The target is the bacterial UPF0235 protein BWZ02_01255.

Target sequence: MSTSPNPAAANTPAWLRPHSNGVLLRLHVQPRAGRTEVCGEFGDRLKLRVAGPPVDNKANREIIAFLAKALAVSRGEITIVRGETGRDKDVLAHGVTAAAAAAALRT

Starting nanobody binder, numbered sequentially along the chain: QVQLQESGGGLVQPGGSLRLSCAASGSISGYHIVGWYRQAPGKQREPVAISKRGYPLEYAEPVKGRFTISRDNAQNKVYLQMNSLKPEDTAVYYCWLYRGRGGSESWGQGTQVTVSS

Co-folded model of the target and the binder:
């Protein structure tokens, strides 16, 4: 019978970092896709194709909606904290565990 | 927050089958993601099979076509059927539930699966 496991060493993907009250997701975003989907990794970032044109709030709203659904949290718990106007974005997801983010956003 | 206990592990020859069971101390119907992880010696814990509400079942590439996750909400159990087992499937297998909203998750204590001739 297996005993209680020793806690595993930190084994998060490079694009996924623990953060107080949640996780930080490091994204590389590619707009003008037919649908929003996780598309592997680009360097140390998670590549996300994003539906629709790369105009102002539309791409960011699509990213927030996609992540909220995938991570089973409300949109208000997803915040783009860096790169709001760029393709490389850092996104804070409140109330999300590292295991949940890795499972929900697997490549 | 439920307590989880895995069972069904053991020693099996290559090509064999095992069915892992995860018993929860309470209702699992409110959990958005349920899954199985594994950790082989010297490796990181990795997701194996994931059932996410509203999405198709997801499997790690090495186990596709061989493993099947299922759950029984009435009995508060999650299962992993493992067929055509290979030595590289040797690991401790963990049941995992994620509630969503608020980030609550529960892990089982693990059950050892050893595939060896």
């Amino acid at each position: 019978m297996s005993t209680s496991p020793n806690p595993a060493a930190a084994n998060t993907p490079a694009w996924l970092r623990p953060h107080s009250n949640g996780v930080l997701l490091r994204l590389h975003v590619q707009p003008r896709a037919g649908r929003t989907e996780v598309c592997g990794e680009f360097g140390d970032r998670l590549k996300l194709r994003v539906a629709g044109p790369p105009v102002d709030n539309k791409a960011n709203r699509e990213i927030i909606a996609f992540l909220a659904k995938a991570l089973a949290v409300s949109r208000g718990e997803i915040t783009i904290v860096r790169g709001e106007t760029g393709r490389d974005k850092d996104v804070l997801a409140h109330g999300v565990t590292a295991a949940a983010a890795a499972a929900a956003l697997r490549t | 927050q439920v307590q989880l206990q895995e069972s069904g592990g053991g020693l099996v020859q290559p090509g064999g089958s095992l069915r892992l069971s995860c018993a929860a101390s309470g209702s699992i119907s409110g959990y958005h993601i349920v899954g199985w992880y594994r950790q082989a010696p010297g490796k990181q814990r990795e997701p194996v099979a994931i059932s996410k509400r509203g999405y198709p079942l997801e499997y790690a590439e090495p186990v596709k076509g061989r493993f099947t996750i299922s759950r029984d909400n009435a009995q508060n159990k999650v299962y992993l059927q493992m067929n055509s087992l290979k030595p590289e499937d040797t690991a401790v297998y963990y049941c995992w539930l994620y509630r969503g909203r608020g980030g609550s998750e529960s892990w089982g204590q693990g059950t050892q699966v050893t595939v060896s001739s």

All structures and binding effects here are computed predictions, not measurements.

Q: Does threonine in place of the binder's Trp96 weaken the interaction with the target?

A: Yes, the predicted interaction is far weaker, so the starting design remains the reference, the best design so far and the basis for each new variant. Trp96, in CDR3, rests against Ala99, Ala100 and Ala103 on a target helix. With threonine, the binder has no reliable position on the target. Alanines offer little surface individually, and a broad indole ring probably covers them in a way that a short side chain cannot.

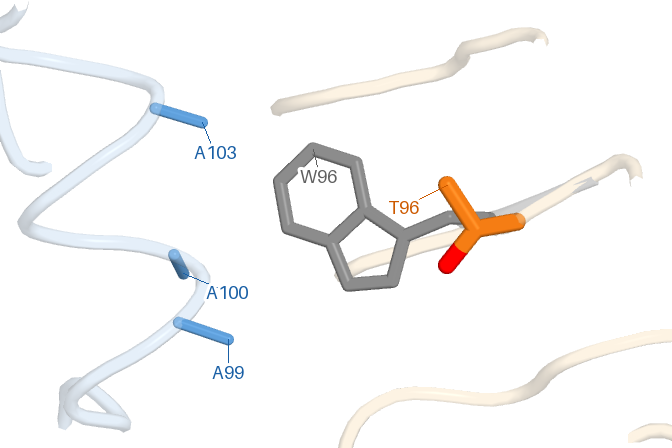
Threonine (orange) in place of the binder's Trp96 (gray), with target Ala99, Ala100 and Ala103 in blue. The close-ups each come from a single predicted structure, whose polar contacts are dashed; some don't hold up in repeat predictions, and the text doesn't count them.

Q: Is the variant with tyrosine in place of Lys52 and proline in place of Gly102 a stronger binder?

A: No, it is predicted to be much weaker. In the reference, Lys52 of CDR2 hydrogen-bonds to the backbone of target Ala104, while Gly102 of CDR3 only grazes target Gly95. The variant yields no dependable bound structure. The ring may crowd the helix, or proline may distort the loop, but the two effects cannot be separated.

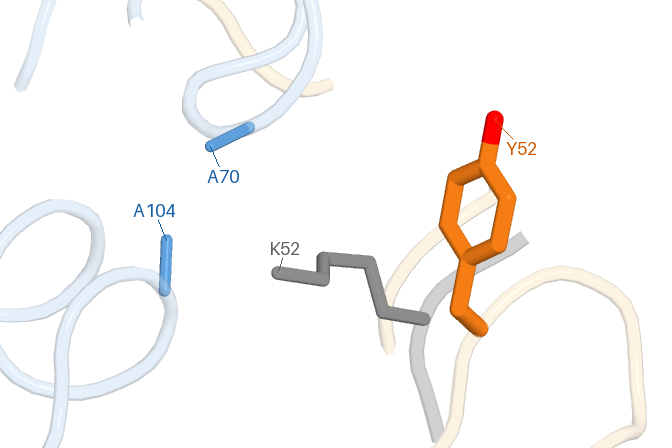
Tyrosine in place of Lys52, overlaid on the reference pose near target Ala70 and Ala104.

Q: With isoleucine in place of Gly103, would you call the result a stronger or weaker binder?

A: Neither; predicted binding is comparable, and the reference stays. The binder's Gly103 shares a main-chain hydrogen bond with target Gly95, which isoleucine trades for packing. Elsewhere, binder Ile33 meets target Ala103 and Ala104, and binder Lys52 bonds to the backbone of that Ala103, while binder Tyr37 loses its bond to target Ala99. The gains and losses appear to cancel.

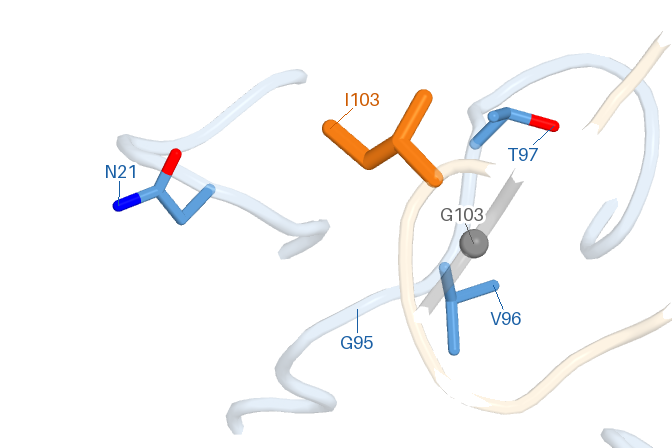
Isoleucine in place of Gly103, with target Asn21, Gly95, Val96 and Thr97.

Q: For the variant with tyrosine in place of His32 and lysine in place of Glu58, which way does binding move, if at all?

A: Upward: predicted binding improves, and both replacements enter the reference. His32, in CDR1, lies against target Ala72. Tyrosine keeps that contact and also reaches target Ala70, packing against it and hydrogen-bonding to its backbone. Glu58, in CDR2, hardly meets the target, whereas lysine bonds to the backbone of target Arg106 and Thr107 and rests on the latter, despite the arginine's nearby positive charge.

The binder also shifts: its Ile33 settles onto target Ala103 and Ala104, its Tyr37 loses the bond to target Ala99, and its Gln44 leaves target Asn11. The new hydrogen bonds plausibly outweigh these losses, though neither replacement can take the credit alone.

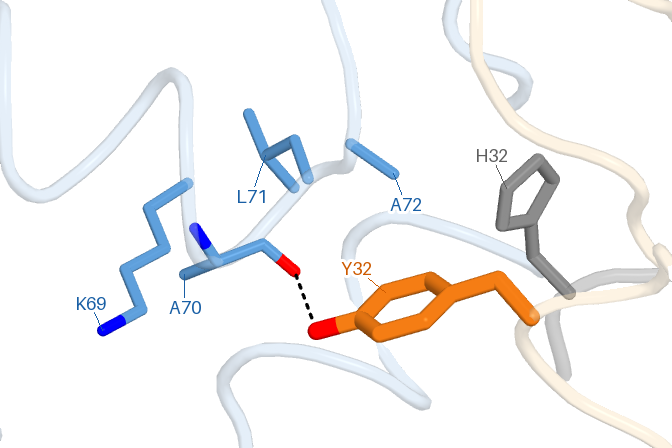
Tyrosine in place of His32, with target Lys69, Ala70, Leu71 and Ala72.

Q: Do histidine in place of Tyr32 and threonine in place of Lys58 weaken the interaction?

A: Yes, the modelled interaction weakens, and neither is kept. Histidine holds on to target Ala72 but loses Ala70, and threonine, probably too short, makes no lasting contact. Binder Ile33 also leaves the helix. Restored framework contacts, from Tyr37 and Trp107 to target Ala99 and from Gln44 to target Asn11, apparently do not compensate.

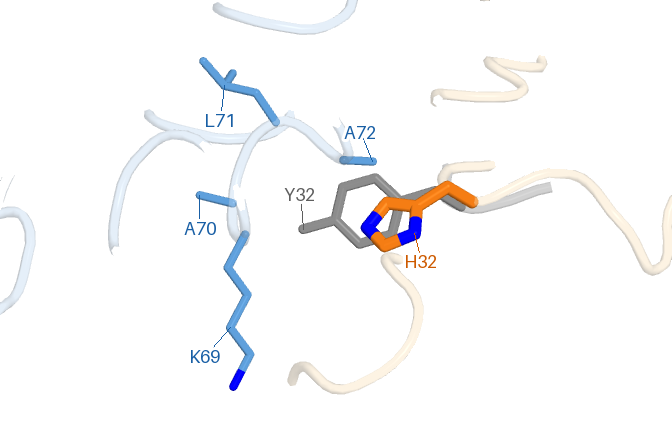
Histidine in place of Tyr32, beside the target stretch from Lys69 to Ala72.

Q: Is the variant with leucine in place of Arg101 a stronger binder?

A: No, it is computed to be far weaker, so arginine stays. Either residue at this CDR3 position makes the same main-chain hydrogen bond with target Ala72. Binder Lys58 loses its bond to target Thr107, but binder Tyr32, Tyr37 and Gln44 all gain interactions. The contacts do not explain so large a drop.

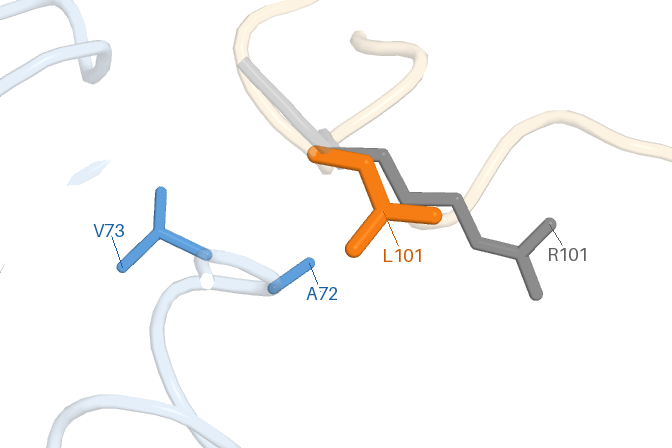
Leucine in place of Arg101, with target Ala72 and Val73.

Q: Would asparagine in place of Gly102 and glutamine in place of Glu105 give a stronger or weaker binder?

A: Much weaker, by prediction, and both are set aside. Binder Gly102 only brushes target Ala72, while binder Glu105 packs against target Thr97 and hydrogen-bonds to it. The variant cannot be placed on the target with confidence. The loop may need glycine's flexibility, or a carboxylate may accept a bond from the threonine better than a neutral amide does.

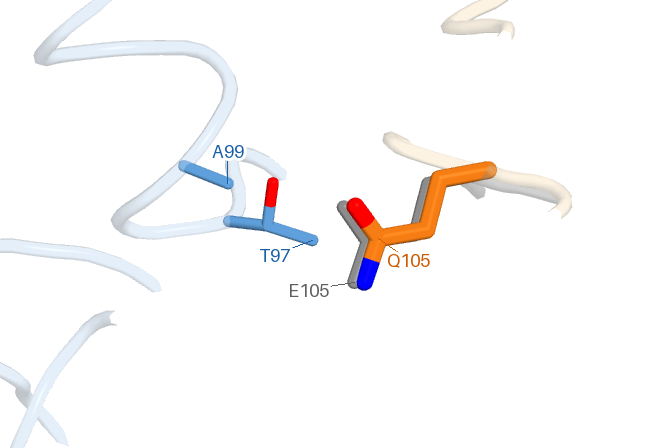
Glutamine in place of Glu105, with target Thr97 and Ala99.

Q: With valine in place of Ile33 and proline in place of Gly100, what is the direction of any change in binding?

A: Downward: predicted binding deteriorates sharply, and the reference holds. Binder Ile33 covers target Ala103 and Ala104, and binder Gly100 skims target Leu71 and Ala72. No convincing complex emerges for the variant. Valine's shorter reach, proline's restriction of the CDR3 backbone, or both could be responsible.

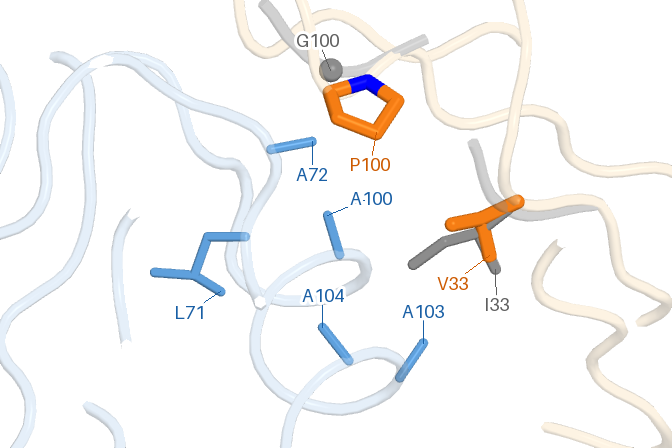
Valine in place of Ile33 and proline in place of Gly100, overlaid on the reference pose with target Leu71, Ala72, Ala103 and Ala104.

Q: Do leucine in place of Ile33 and methionine in place of Tyr98 weaken the interaction?

A: Yes, greatly in the prediction, so neither is carried forward. Binder Tyr98 links two parts of the target, hydrogen-bonding to the backbone of Leu71 while lying against Ala100. Binder Ile33 sits farther along the same helix. The variant's placement is uncertain. Methionine lacks the hydroxyl for that bond, and leucine branches differently from isoleucine, so either may contribute.

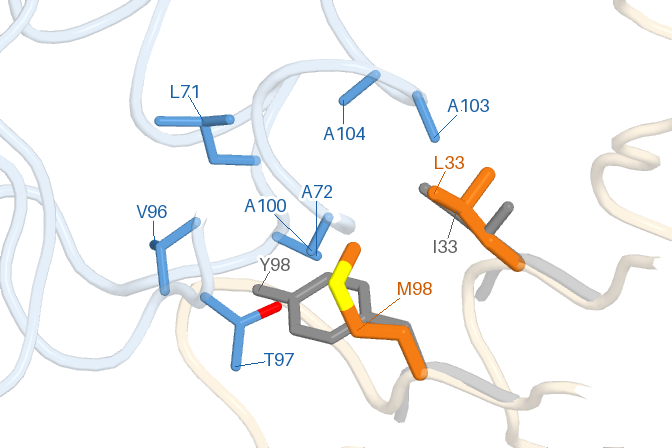
Methionine in place of Tyr98 and leucine in place of Ile33, overlaid on the reference pose with target Leu71, Ala100, Ala103 and Ala104.

Q: Is the variant with glutamine in place of Tyr32 and tryptophan in place of Glu105 a stronger binder?

A: No, it is expected to bind far more weakly and is dropped. The reference uses Tyr32 to hold target Ala70 and Ala72, and Glu105 to hold target Thr97. The variant settles into no clear binding mode. Removing a ring at one site and putting a bulky one in place of a charged group at the other could each be costly.

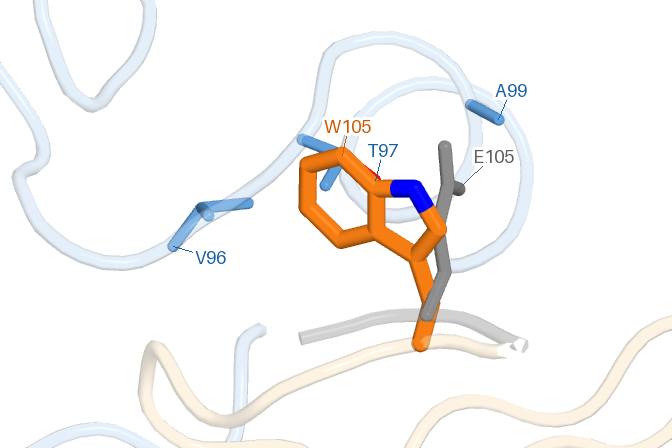
Tryptophan in place of Glu105, overlaid on the reference pose with target Val96, Thr97 and Ala99.

Q: With glycine in place of Tyr98, would you call the binder stronger or weaker?

A: Weaker, by a wide predicted margin, and tyrosine stays. Glycine has neither the ring that meets target Ala100 nor the hydroxyl to reach the backbone of target Leu71, and no trustworthy pose remains. Since this replacement comes alone, it points to the binder's Tyr98 as an anchor.

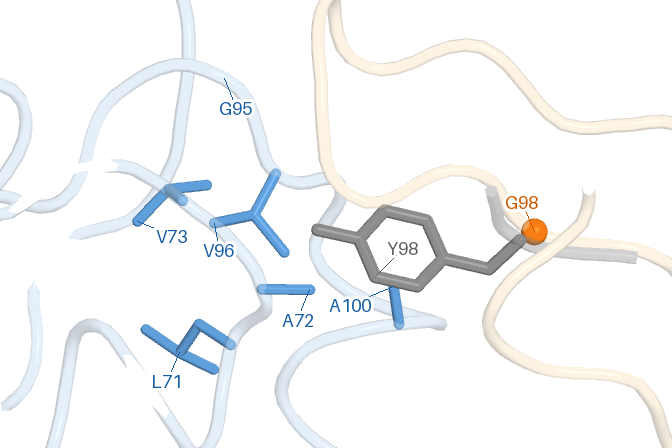
Glycine in place of Tyr98, with target residues including Leu71, Val96 and Ala100.

Q: For leucine in place of Tyr98, which way does binding change, if at all?

A: Downward: computed binding falls steeply, leaving the reference unchanged. Where tyrosine spans target Leu71 and Ala100, leucine gives no well-defined complex. Hydrophobic bulk alone seems insufficient, which suggests that the site needs tyrosine's length, flat ring or hydroxyl.

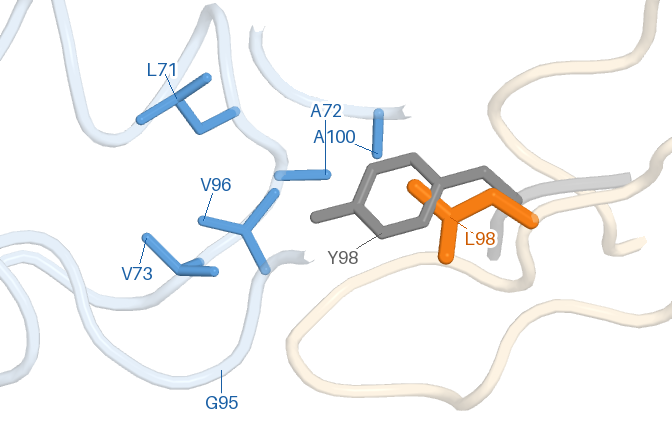
Leucine in place of Tyr98, with target residues including Leu71, Val73 and Ala100.

Q: Do methionine in place of Ile33 and glutamine in place of Lys52 weaken the interaction?

A: No, the predicted interaction tightens, and this variant becomes the reference. Methionine keeps isoleucine's contacts with target Ala103 and Ala104 and extends to Ala100. Glutamine rests on target Ala104 as lysine does, but its hydrogen bond goes to the backbone of target Ala70 instead of Ala104.

The binder repositions, so that its Tyr32 bonds to the backbone of target Lys69 and its Tyr37 bonds to and packs against target Ala99, while its Lys58 loses the bond to target Thr107. A flexible methionine may follow the alanine surface more closely, and glutamine may tie the two helices together, but the gain belongs to the pair.

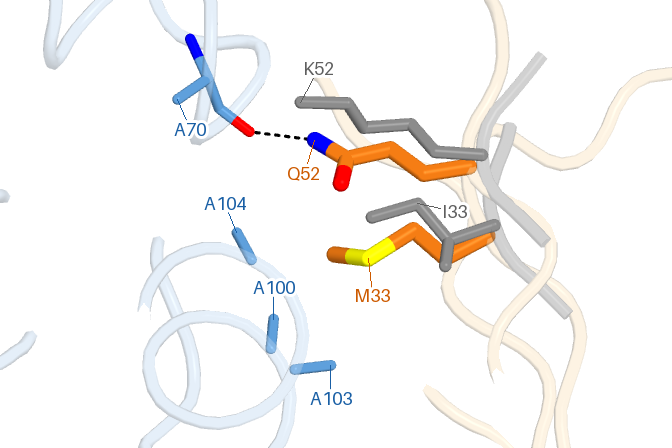
Methionine in place of Ile33 and glutamine in place of Lys52, with the earlier binder overlaid on the new pose near target Ala70, Ala100, Ala103 and Ala104.

Q: Is the variant with lysine in place of Tyr32 and leucine in place of Met33 a stronger binder?

A: No, it is modelled as weaker and is not adopted. Lysine retains only the contact with target Ala72, giving up tyrosine's hold on target Lys69 and Ala70. Leucine scarcely reaches the alanines that methionine covers, and binder Gln52 slips off target Ala104. Looser packing across both sites is a likely cause.

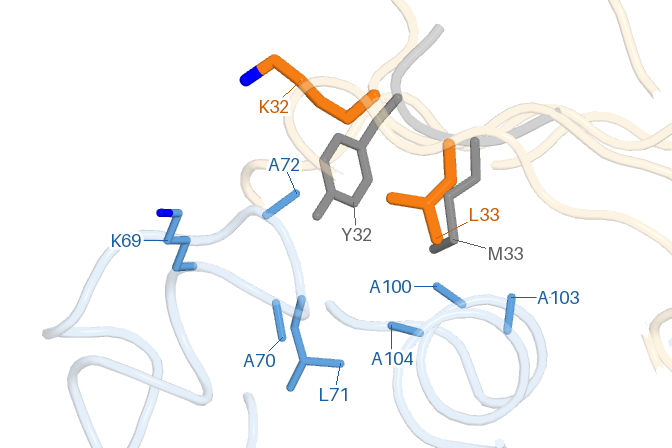
Lysine in place of Tyr32 and leucine in place of Met33, with target Lys69 to Ala72, Ala100, Ala103 and Ala104.

Q: Would histidine in place of Tyr32, on its own, make this reference a stronger or weaker binder?

A: Stronger, by prediction, and histidine joins the reference. It lacks tyrosine's bond to target Lys69 but keeps the bond to the backbone of target Ala70 and the packing against Ala70 and Ala72. In addition, binder Tyr55 meets target Ala70, binder Lys58 bonds to the backbone of target Ala103, and binder Gly103 forms a main-chain bond with target Gly95.

In the earlier designs, histidine packs only against target Ala72. The pose adopted with Met33 and Gln52 may suit the smaller ring, so a residue's value can depend on its neighbours.

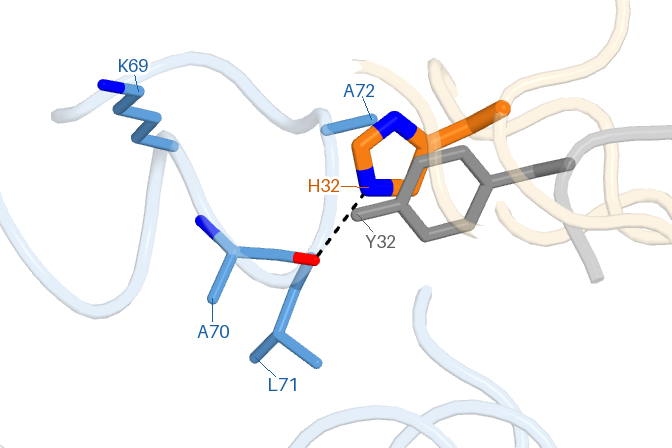
Histidine in place of Tyr32, with target Lys69, Ala70, Leu71 and Ala72.

Q: For valine in place of Tyr98 and isoleucine in place of Arg101, what is the direction of any change in binding?

A: Downward: predicted binding is far poorer, and both are discarded. Valine still touches target Ala100 but neither bonds to nor packs against target Leu71. Isoleucine loses arginine's main-chain bond with target Ala72. As the binder shifts, its His32 loses the bond to target Ala70 and its Trp107 leaves target Ala99. Together, the replacements seem to release the target backbone from Ala70 to Ala72.

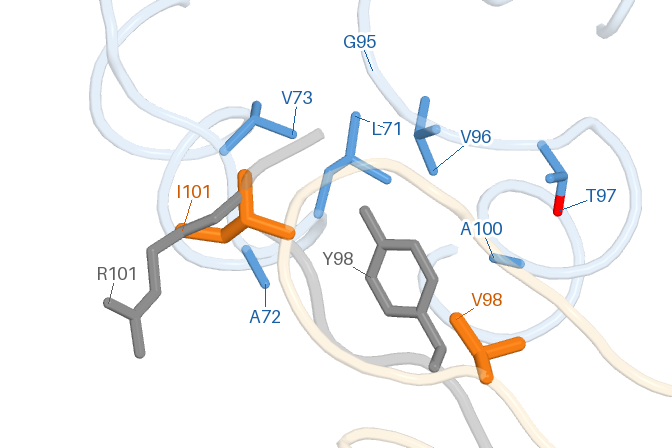
Valine in place of Tyr98 and isoleucine in place of Arg101, with target residues including Leu71, Ala72 and Ala100.

Q: Does tryptophan in place of Gly100 weaken the interaction?

A: Yes, the computed interaction is much weaker, so glycine stays. Tryptophan presses against target Ala72, which glycine only grazes, and binder Pro47 and Tyr98 gain contacts with target Arg106 and Thr97, respectively. However, Tyr98 loses its bond to target Leu71, and target Ala70 loses both the bond from binder His32 and the packing from binder Tyr55. The added bulk probably pushes more valuable contacts apart.

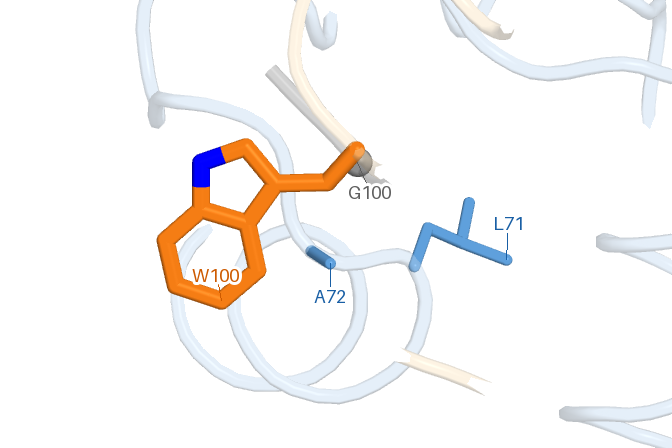
Tryptophan in place of Gly100, with target Leu71 and Ala72.

The best design overall has methionine in place of Ile33, glutamine in place of Lys52 and lysine in place of Glu58, with position 32 back at its original histidine. It is predicted to bind far better than the starting design, with a confidently modelled interface.

Its sequence: QVQLQESGGGLVQPGGSLRLSCAASGSISGYHMVGWYRQAPGKQREPVAISQRGYPLKYAEPVKGRFTISRDNAQNKVYLQMNSLKPEDTAVYYCWLYRGRGGSESWGQGTQVTVSS

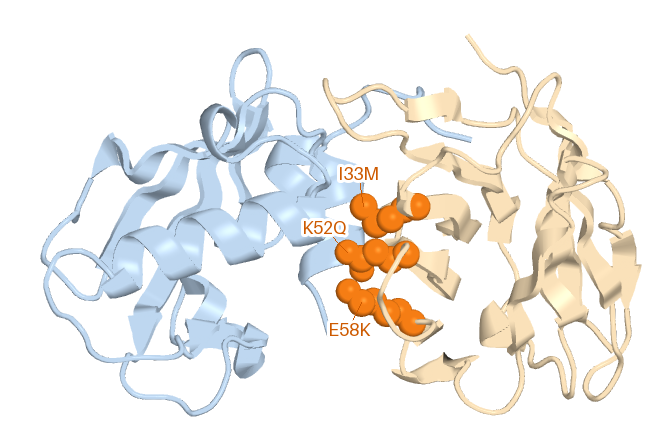
The whole final complex, with the target in pale blue, the binder in pale orange and the side chains that differ from the start as orange spheres.

The predictions favor a binder that covers this target's alanine-rich helix and hydrogen-bonds to its exposed backbone. Over target Ala99, Ala100, Ala103 and Ala104, they favor broad or long nonpolar side chains: the binder's Trp96 and Met33, supported by Tyr37, Ile50 and Trp107. Along target Ala70 to Ala72, they favor tyrosine at binder position 98, arginine at 101, glutamine at 52 (tested together with Met33) and a hydrogen-bonding ring at 32, preferably histidine once Met33 and Gln52 are present. In the best design, binder Lys58 donates bonds to the backbone of target Ala103 and Ala104, and binder Glu105 engages target Thr97.

The predictions argue against shrinking the binder's Trp96 or Tyr98, putting a branched hydrophobic residue in place of Arg101, or adding bulk at Gly100. Replacements at binder Gly102 and Glu105, and valine or leucine at 33, also fare poorly, though they appear only in pairs, so their individual costs are uncertain.